User: The target is a helix-turn-helix motif protein from Azonexaceae.

Target sequence: MPSALTCLARNASHSSLSGLRRLLGLSQAALAGRLGVSQPHVAQLESQADMHLGTLRRHIAALGGELELVVRFPDQRIEIVLPDNNTPHPPH

Starting antibody Fv, numbered sequentially along each chain: VH: QVQLVESGGVVVQPGGSLRLSCAASGFTFSDAWMHWVRQAPGKGLEWVSLIIPRLGITHYSDSVKGRFTISRDNSKNSLYLQMNSLRTEDTALYYCAKHSVGDDVDYDSFAWGQGTLVTVSS VL: QSVLTQPPSASGTPGQRVTISCSGSSANVDVLGVNWYQHLPGTAPKLLIYSNNKRPSGVPDRFSGSKSGTSASLAISGLQSEDEADYYCAALYSGRPYVFGGGTKLTVL

The two are predicted to dock like this:
């Protein structure tokens, strides 16, 4: 298990949402419960290439993290601080 | 059967340091999300700290951040809380808790120890 | 002082319905995966509601949970004398992945 966990940890710096969830030890069902959605909905979200910023922020919060937005220029990294109206979409 | 046994709670003076331990059995400790939660006399439960396995991710409440350090030793199935710069408001019964996130049930749930009492008084 | 605000006390008579609220500090925070715990002194807290509104096996259906935005509620219908206890909400909260509300002492008159 250590070599598999080490491999997953290296991939976490460039990981997918599903890879991060698995690395954190969360099932799709547990994450769905946190978000107030169905498990198939989580599977759909994990496979999407495009999602609303609020949806991503809420997804990261359900993983126990905090979303930070960074713009990278050749010689600089600048964190974007969005307005306070980052209200999550209502759960179903 | 999940068992969690906290130890190390004693009387200590303000400004002092103390390390709490939690011995775990009955589950795969290295995979578990582990918490410290405390209850001051006559008060409610207050979440203190969390350690997430593998990545070494830790979180702290604002009331203890910078003074307390959570750690784990998977070879001993043990969770620790190093408490420095103790204050009288840190007086509480300290619980160790296992947070299930996908083992026996696919939802968040806690299994609790009995707690260890820390008293900070001059 | 928790970022999840509960009333410090609630009361009811046997047979009544009581609700206990649990609110995030603002509309701009995430309150996710709300659990409700019953806590009797000298015992471990007991899970009553998970994932906002679901009951684990063995918990009577007179306990129910709901969530709207950053606010959640526990309802206890058909109140019984053994329901006298402390009640806590707990959730993942933005920047703090699991926090407890301040607790509500329920008295059965």
């Amino acid at each position: 298990m250590p070599s598999a966990l080490t491999c997953l940890a290296r991939n976490a710096s460039h990981s997918s949402l599903s890879g991060l969830r698995r690395l954190l030890g969360l099932s799709q069902a547990a994450l769905a419960g946190r978000l107030g959605v169905s498990q198939p909905h989580v599977a759909q979200l994990e496979s999407q290439a495009d999602m609303h910023l609020g949806t991503l922020r809420r997804h990261i919060a359900a993983l126990g993290g905090e979303l930070e937005l960074v713009v990278r220029f050749p010689d600089q990294r600048i964190e974007i601080v969005l307005p306070d109206n980052n209200t999550p979409h209502p759960p179903h | 059967q999940v068992q969690l046994v906290e130890s190390g709670g004693v009387v200590v003076q303000p400004g002092g340091s103390l390390r709490l331990s939690c011995a775990a059995s009955g589950f795969t400790f290295s995979d578990a999300w582990m918490h410290w939660v405390r209850q001051a006399p006559g008060k409610g439960l207050e979440w203190v700290s969390l350690i997430i396995p593998r990545l070494g991710i830790t979180h702290y409440s604002d009331s203890v951040k910078g003074r307390f350090t959570i750690s784990r030793d998977n070879s001993k199935n043990s969770l620790y809380l190093q408490m420095n710069s103790l204050r009288t408001e840190d007086t509480a019964l300290y619980y160790c808790a296992k947070h299930s996130v996908g083992d026996d049930v696919d939802y968040d749930s806690f299994a609790w120890g009995q707690g260890t009492l820390v008293t900070v008084s001059s | 002082q928790s970022v999840l605000t509960q009333p410090p006390s609630a009361s009811g008579t046997p047979g009544q319905r009581v609700t206990i609220s649990c609110s995030g500090s603002s509309a701009n925070v995430d309150v996710l995966g709300v659990n409700w715990y019953q806590h009797l002194p000298g015992t471990a807290p007991k899970l009553l509601i998970y994932s906002n509104n679901k009951r684990p096996s063995g918990v009577p259906d007179r306990f129910s949970g709901s969530k709207s935005g950053t606010s959640a509620s526990l309802a206890i219908s058909g109140l019984q004398s053994e329901d006298e206890a402390d009640y806590y909400c707990a959730a993942l909260y933005s920047g703090r992945p699991y926090v407890f509300g301040g607790g509500t002492k329920l008295t059965v008159l």

Reply: Every structure and outcome here is predicted, and none rests on measurement.

User: If we swap in heavy W33L + heavy R54Q + light V29A + light D30N, does the binder hold the target any differently?

Reply: Yes, its predicted hold is far weaker, and the starting design remains the incumbent. There, heavy Trp33 and Arg54 hydrogen-bond to the backbone of target Leu24 and Leu23 respectively, and light Asp30 forms a salt bridge with target Arg57. Leucine cannot donate that hydrogen bond, and asparagine lacks the charge. The mutant has no reliable pose, so the cause is uncertain.

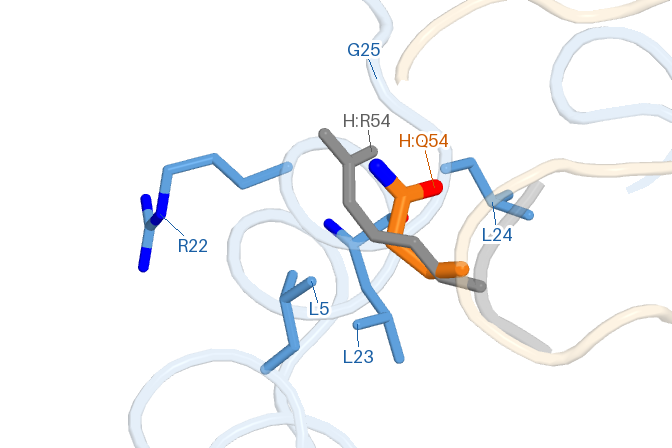
Heavy R54Q overlaid on the earlier pose near target Leu5 and Leu23, with the old side chain gray, the new one orange and target residues blue. These views use one predicted model apiece and draw its polar contacts as dashes; a bond that most other predictions lack is treated as absent in the text.

User: Could heavy V101T + light D30E give a tighter hold?

Reply: No, the modelled hold is looser. Heavy Val101 rests against target Leu26, and light Asp30 pairs with target Arg57. Threonine keeps valine's shape and glutamate keeps aspartate's charge, yet no dependable pose emerges to show what goes amiss.

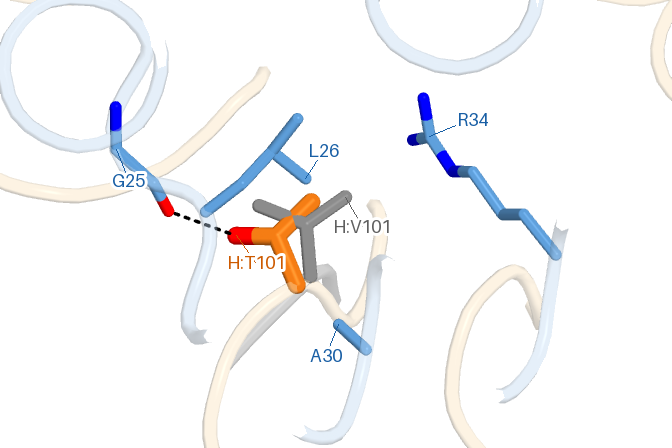
Heavy V101T beside target Gly25 and Leu26.

User: After heavy L55W + light G33D, does the binder attach better?

Reply: No, it is predicted to attach far less well, with no clear placement. In the incumbent, heavy Leu55 touches target Leu23, and light Gly33 makes a backbone-to-backbone hydrogen bond with target Arg34. Both mutations add bulk, so crowding is plausible at either site.

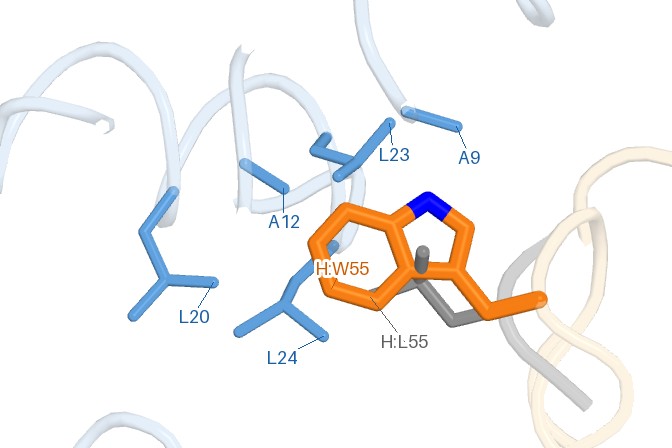
Heavy L55W overlaid on the earlier pose near target Leu20, Leu23 and Leu24.

User: Is heavy R54L + heavy D108S an improvement?

Reply: No, a predicted regression. It removes the heavy Arg54 side chain, which reaches target Leu5 and the Leu23 backbone, and heavy Asp108's salt bridge to target Arg34. Either loss could matter, but the mutant's pose is too uncertain to tell.

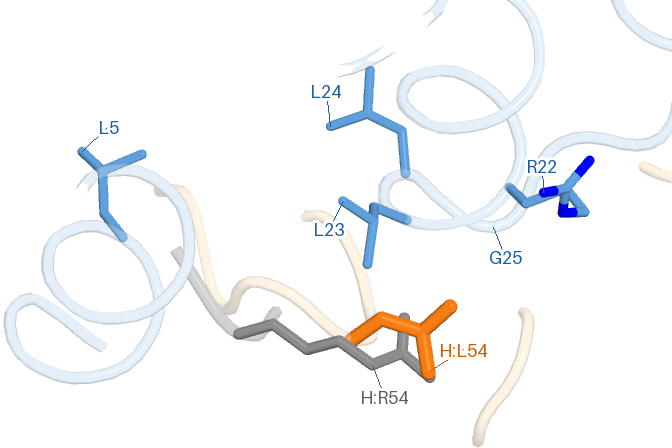
Heavy R54L near target Leu5 and Leu23.

User: Light D30Y + light S51Q: keep or toss?

Reply: Either, since computed binding is about the same; the incumbent stays. Light Tyr30 gives up the salt bridge to target Arg57 and finds no lasting partner. Light Gln51 trades serine's contact with target Gly33 for one with Gly36 and a hydrogen bond to the Arg34 backbone. The pose shifts, and gains may offset losses.

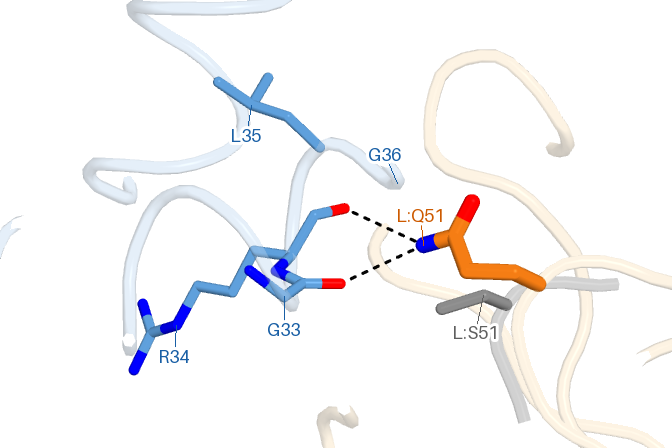
Light S51Q near target Gly33, Arg34 and Gly36, with the old binder overlaid on the new pose.

User: With heavy V101T + light S94Y swapped in, does the hold change?

Reply: Yes, it is predicted to hold on better, and this becomes the incumbent. Light Tyr94 lies against target Arg57 and Ala61, where serine had no stable contact. Heavy Thr101 keeps target Leu26 and adds backbone hydrogen bonds to Ser27. The pose shifts, breaking light Asp30's salt bridge, which therefore seems dispensable. V101T also appeared in a weaker mutant, so its value may depend on its partner.

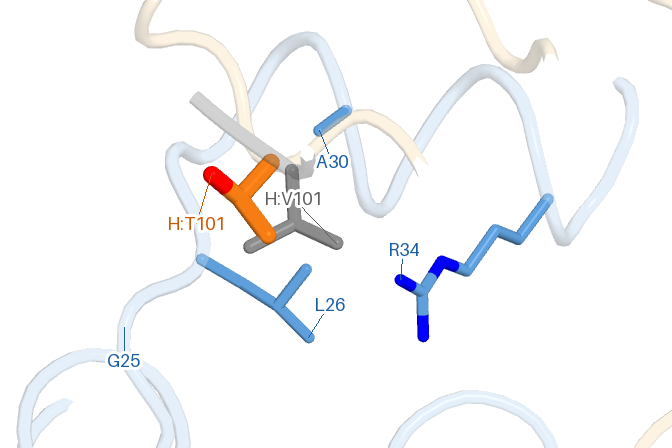
Heavy V101T near target Gly25, Leu26 and Ala30.

User: Might heavy H99D + light L32F tighten the hold?

Reply: Yes, the modelled hold is tighter, and both mutations carry forward. Heavy His99 simply touched target Arg34, whereas aspartate forms a salt bridge with it. Light Phe32 retains leucine's contacts with target Leu35 and Arg58 and also reaches Ala61. Charge pairing and a broader nonpolar surface could both contribute.

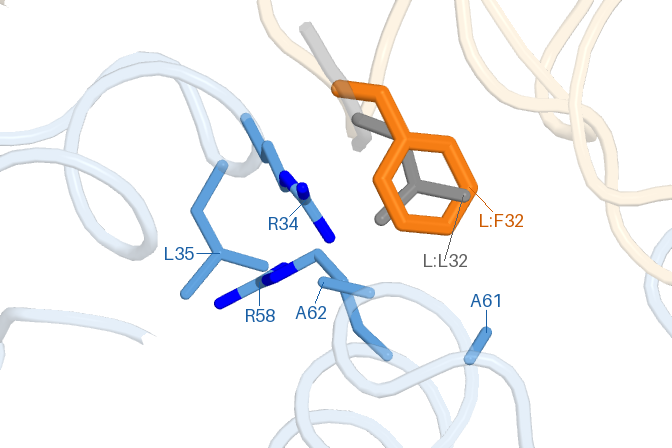
Light L32F among target Leu35, Arg58 and Ala61.

User: Does the binder attach better after heavy V105I + light F32L?

Reply: No, it is expected to attach less well. Heavy position 105 makes no consistent contact with either side chain. Light Leu32 touches target Leu35, Arg58 and Ala61 as phenylalanine does, and even adds Ala62. These contacts don't explain the decline, though the ring may fill the space better.

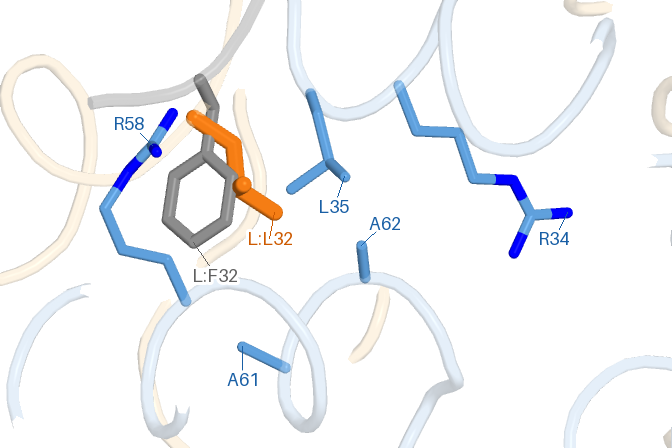
Light F32L among target Leu35, Arg58, Ala61 and Ala62.

User: Does heavy W33M + light Y94N improve binding?

Reply: No, the prediction is a large regression. Heavy Trp33 hydrogen-bonds to the target Leu24 backbone and touches Leu26, Arg34 and Leu63; methionine keeps only Arg34. Light Tyr94 covers target Arg57, Arg58, Ala61 and Thr87, while asparagine just grazes Pro88. Losing two broad aromatic surfaces probably explains the drop.

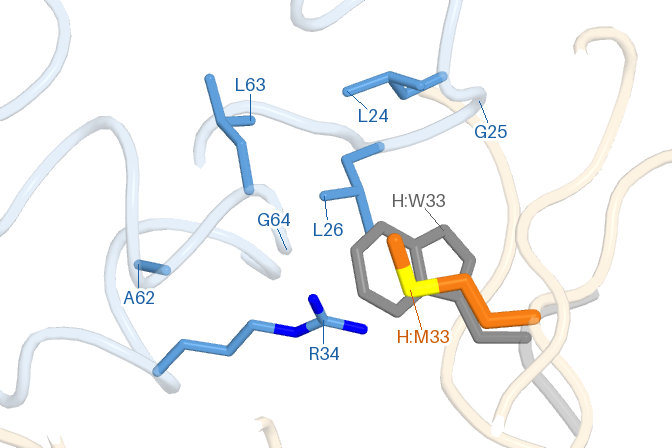
Heavy W33M near target Leu24, Leu26, Arg34 and Leu63.

User: Keep or toss heavy D99E + heavy V105I + heavy Y107S + light L92P?

Reply: Keep; predicted binding improves, making this the incumbent. The longer heavy Glu99 preserves the salt bridge to target Arg34 and also nestles against it. Light Pro92 contacts that arginine too, where leucine met target Ala62. Heavy Ile105 now reaches target Ala29 and Ala30, while heavy position 107 has no settled contact before or after. A snugger fit around target Arg34 may help, but no mutation is isolated.

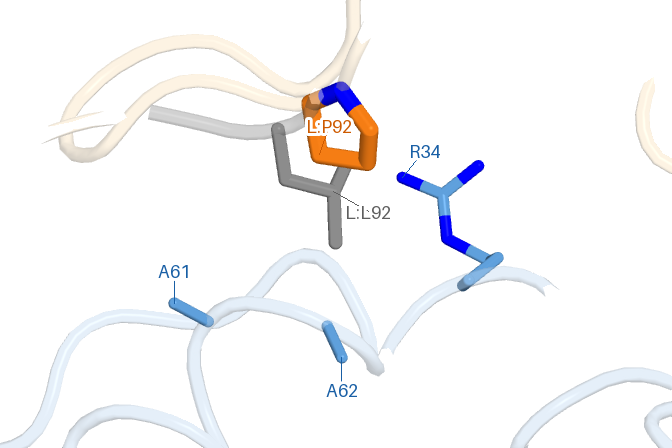
Light L92P near target Arg34 and Ala62.

User: If we swap in heavy I52N + heavy P53N, is the hold any different?

Reply: Yes, the computed hold is far weaker. Heavy Ile52 and Pro53 both sit against target Leu24, which the asparagines only brush. Heavy Arg54 also loses its hydrogen bond to the target Leu23 backbone. Polar amides probably suit this leucine patch poorly, and removing proline may loosen the CDR-H2 loop.

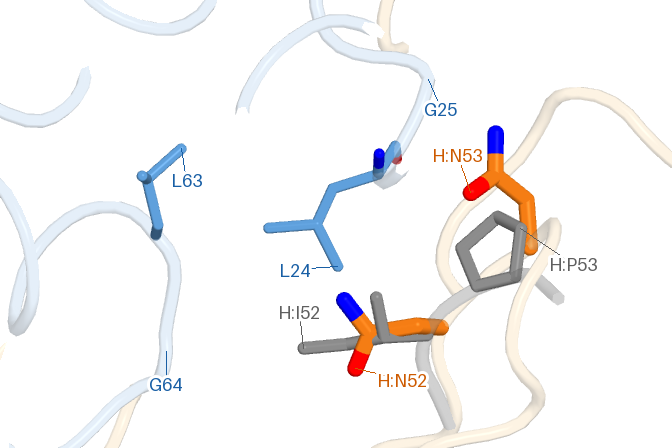
Heavy I52N + heavy P53N near target Leu24 and Gly25.

User: Could heavy I52V + heavy E99M + light Y93H + light Y94D strengthen the hold?

Reply: No, the predicted hold is much looser, and the pose is unresolved. Heavy Met99 cannot form glutamate's salt bridge with target Arg34, heavy Val52 offers target Leu24 less surface, and light Asp94 lacks the ring that covered target Arg57, Arg58 and Ala61. Light Tyr93 only skimmed target Pro90. The causes cannot be separated.

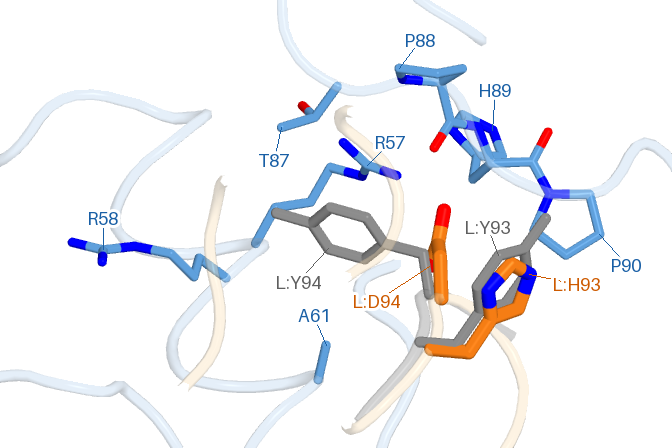
Light Y93H + light Y94D overlaid on the earlier pose near target Arg57, Arg58 and Pro90.

User: After heavy I57F + heavy S100M + heavy D103M + light G33Q, is attachment better?

Reply: No, it is predicted to be far poorer, without a trustworthy pose. The three original heavy residues make only glancing contact, but light Gly33 bonds backbone to backbone with target Arg34. Aspartate there also accompanied a large drop, suggesting little room for a side chain, although neither mutation comes alone.

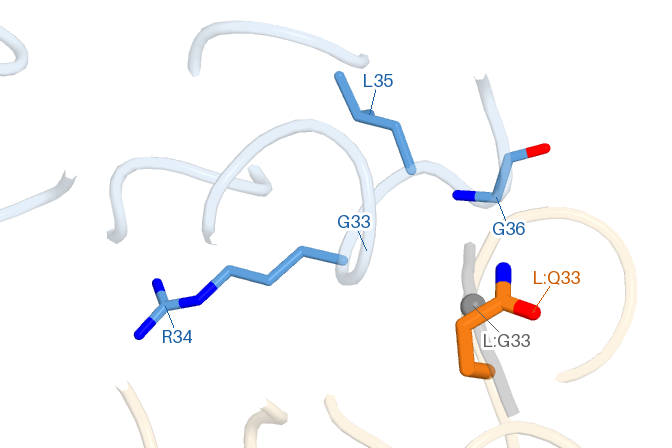
Light G33Q beside target Gly33, Arg34 and Leu35.

User: Is light S51N + light Y94K an improvement?

Reply: No, a modelled regression. Light Asn51 keeps target Gly33 and adds Gly36 and a hydrogen bond to the Val37 backbone. Light Lys94 gains a salt bridge with target Asp84, but loses tyrosine's contacts with Arg58 and Ala61 and puts positive charge beside Arg57. Repulsion and lost packing may outweigh the new bonds.

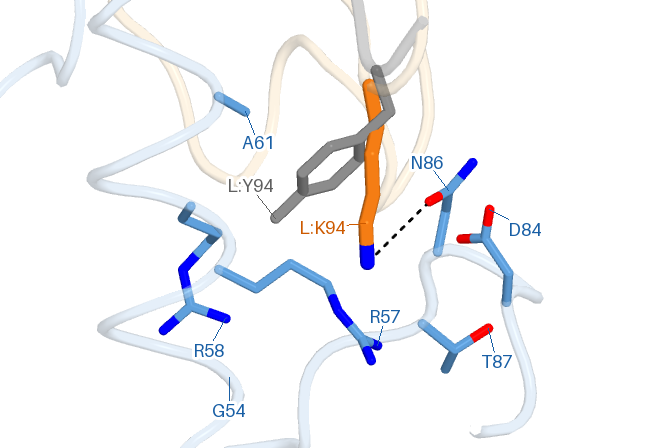
Light Y94K near target Arg57, Arg58 and Asp84.

User: Heavy P53L + light Y94D: keep or toss?

Reply: Toss; predicted binding worsens sharply, and no credible pose remains. Heavy Pro53 leaned on target Leu24, and leucine, though nonpolar, lacks its rigidity. Aspartate at light 94 might seem a match for target Arg57 and Arg58, yet both mutants carrying it fare badly, hinting that opposite charge cannot replace the ring.

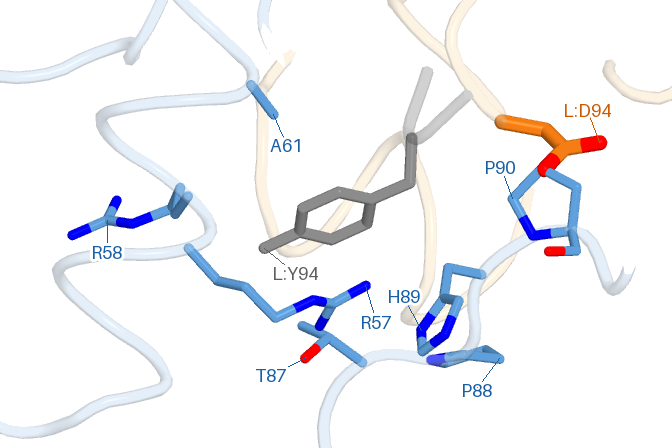
Light Y94D overlaid on the earlier pose near target Arg57, Arg58 and Ala61.

User: Does swapping in heavy E99D + heavy T101I + heavy I105V + light Y94P alter the hold?

Reply: Yes, it is expected to lose much of its hold. Heavy Asp99 keeps the salt bridge to target Arg34 but not the packing. Heavy Ile101 retains target Leu26 and Ser27 but, lacking a hydroxyl, loses the hydrogen bond to the Gly25 backbone. Heavy Val105 falls short of target Ala29 and Ala30, and light Pro94 keeps none of tyrosine's contacts. These losses probably add up.

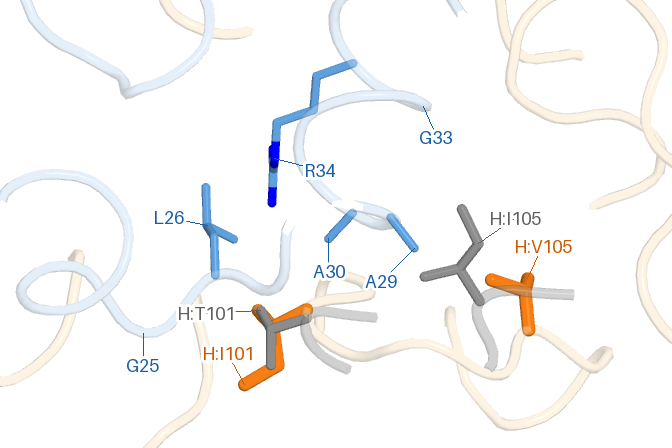
Heavy T101I + heavy I105V near target Gly25, Leu26, Ala29 and Ala30.

User: Could heavy I52D + heavy T101R give a tighter hold?

Reply: No, a far looser one is predicted. Heavy Ile52 meets target Leu24, and heavy Thr101 fits along target Gly25, Leu26 and Ser27. Both mutations put charge beside a leucine, and arginine adds bulk, but without a firm pose that explanation is tentative.

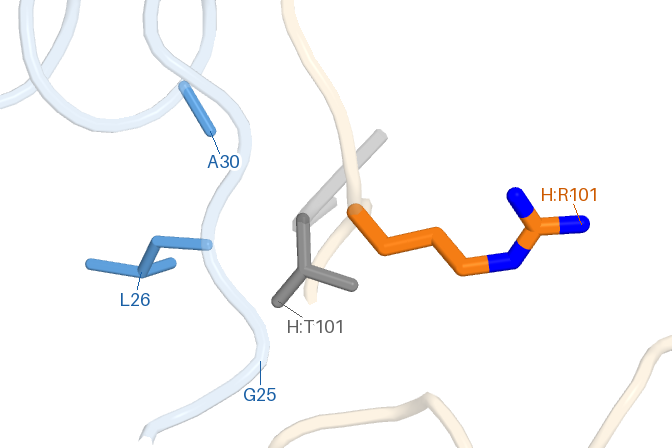
Heavy T101R overlaid on the earlier pose near target Gly25, Leu26 and Ala30.

User: Which design is best overall, and what does this target want?

Reply: The best carries heavy H99E + V101T + V105I + Y107S and light L32F + L92P + S94Y. Its predicted binding is far better than the start's, with moderate confidence in the interface.

Final sequence: VH: QVQLVESGGVVVQPGGSLRLSCAASGFTFSDAWMHWVRQAPGKGLEWVSLIIPRLGITHYSDSVKGRFTISRDNSKNSLYLQMNSLRTEDTALYYCAKESTGDDIDSDSFAWGQGTLVTVSS VL: QSVLTQPPSASGTPGQRVTISCSGSSANVDVFGVNWYQHLPGTAPKLLIYSNNKRPSGVPDRFSGSKSGTSASLAISGLQSEDEADYYCAAPYYGRPYVFGGGTKLTVL

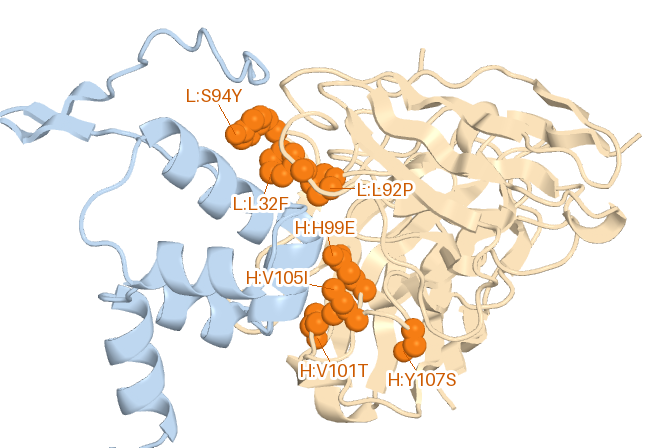
The final complex, with the target pale blue, the binder pale orange and side chains that differ from the start as orange spheres.

The predictions favor surrounding target Arg34 with an acid at heavy 99, glutamate in the best design, alongside heavy Trp33, light Pro92 and the backbone of light Gly33.

Target Leu23, Leu24 and Leu26 appear to want nonpolar cover from heavy Trp33, Ile52, Pro53 and Leu55, with hydrogen bonds to the nearby target backbone from heavy Trp33, Arg54 and Thr101. Heavy Ile105 extends that cover to target Ala29 and Ala30. Along the target helix bearing Arg57, Arg58 and Ala61, the predictions favor aromatic rings: light Phe32 and Tyr94.

They argue against polar or charged residues at heavy 52, a side chain at light 33, and replacing heavy Trp33 or light Tyr94, even with a residue that offers a salt bridge. Because every mutant combines mutations, each single-position preference remains an inference.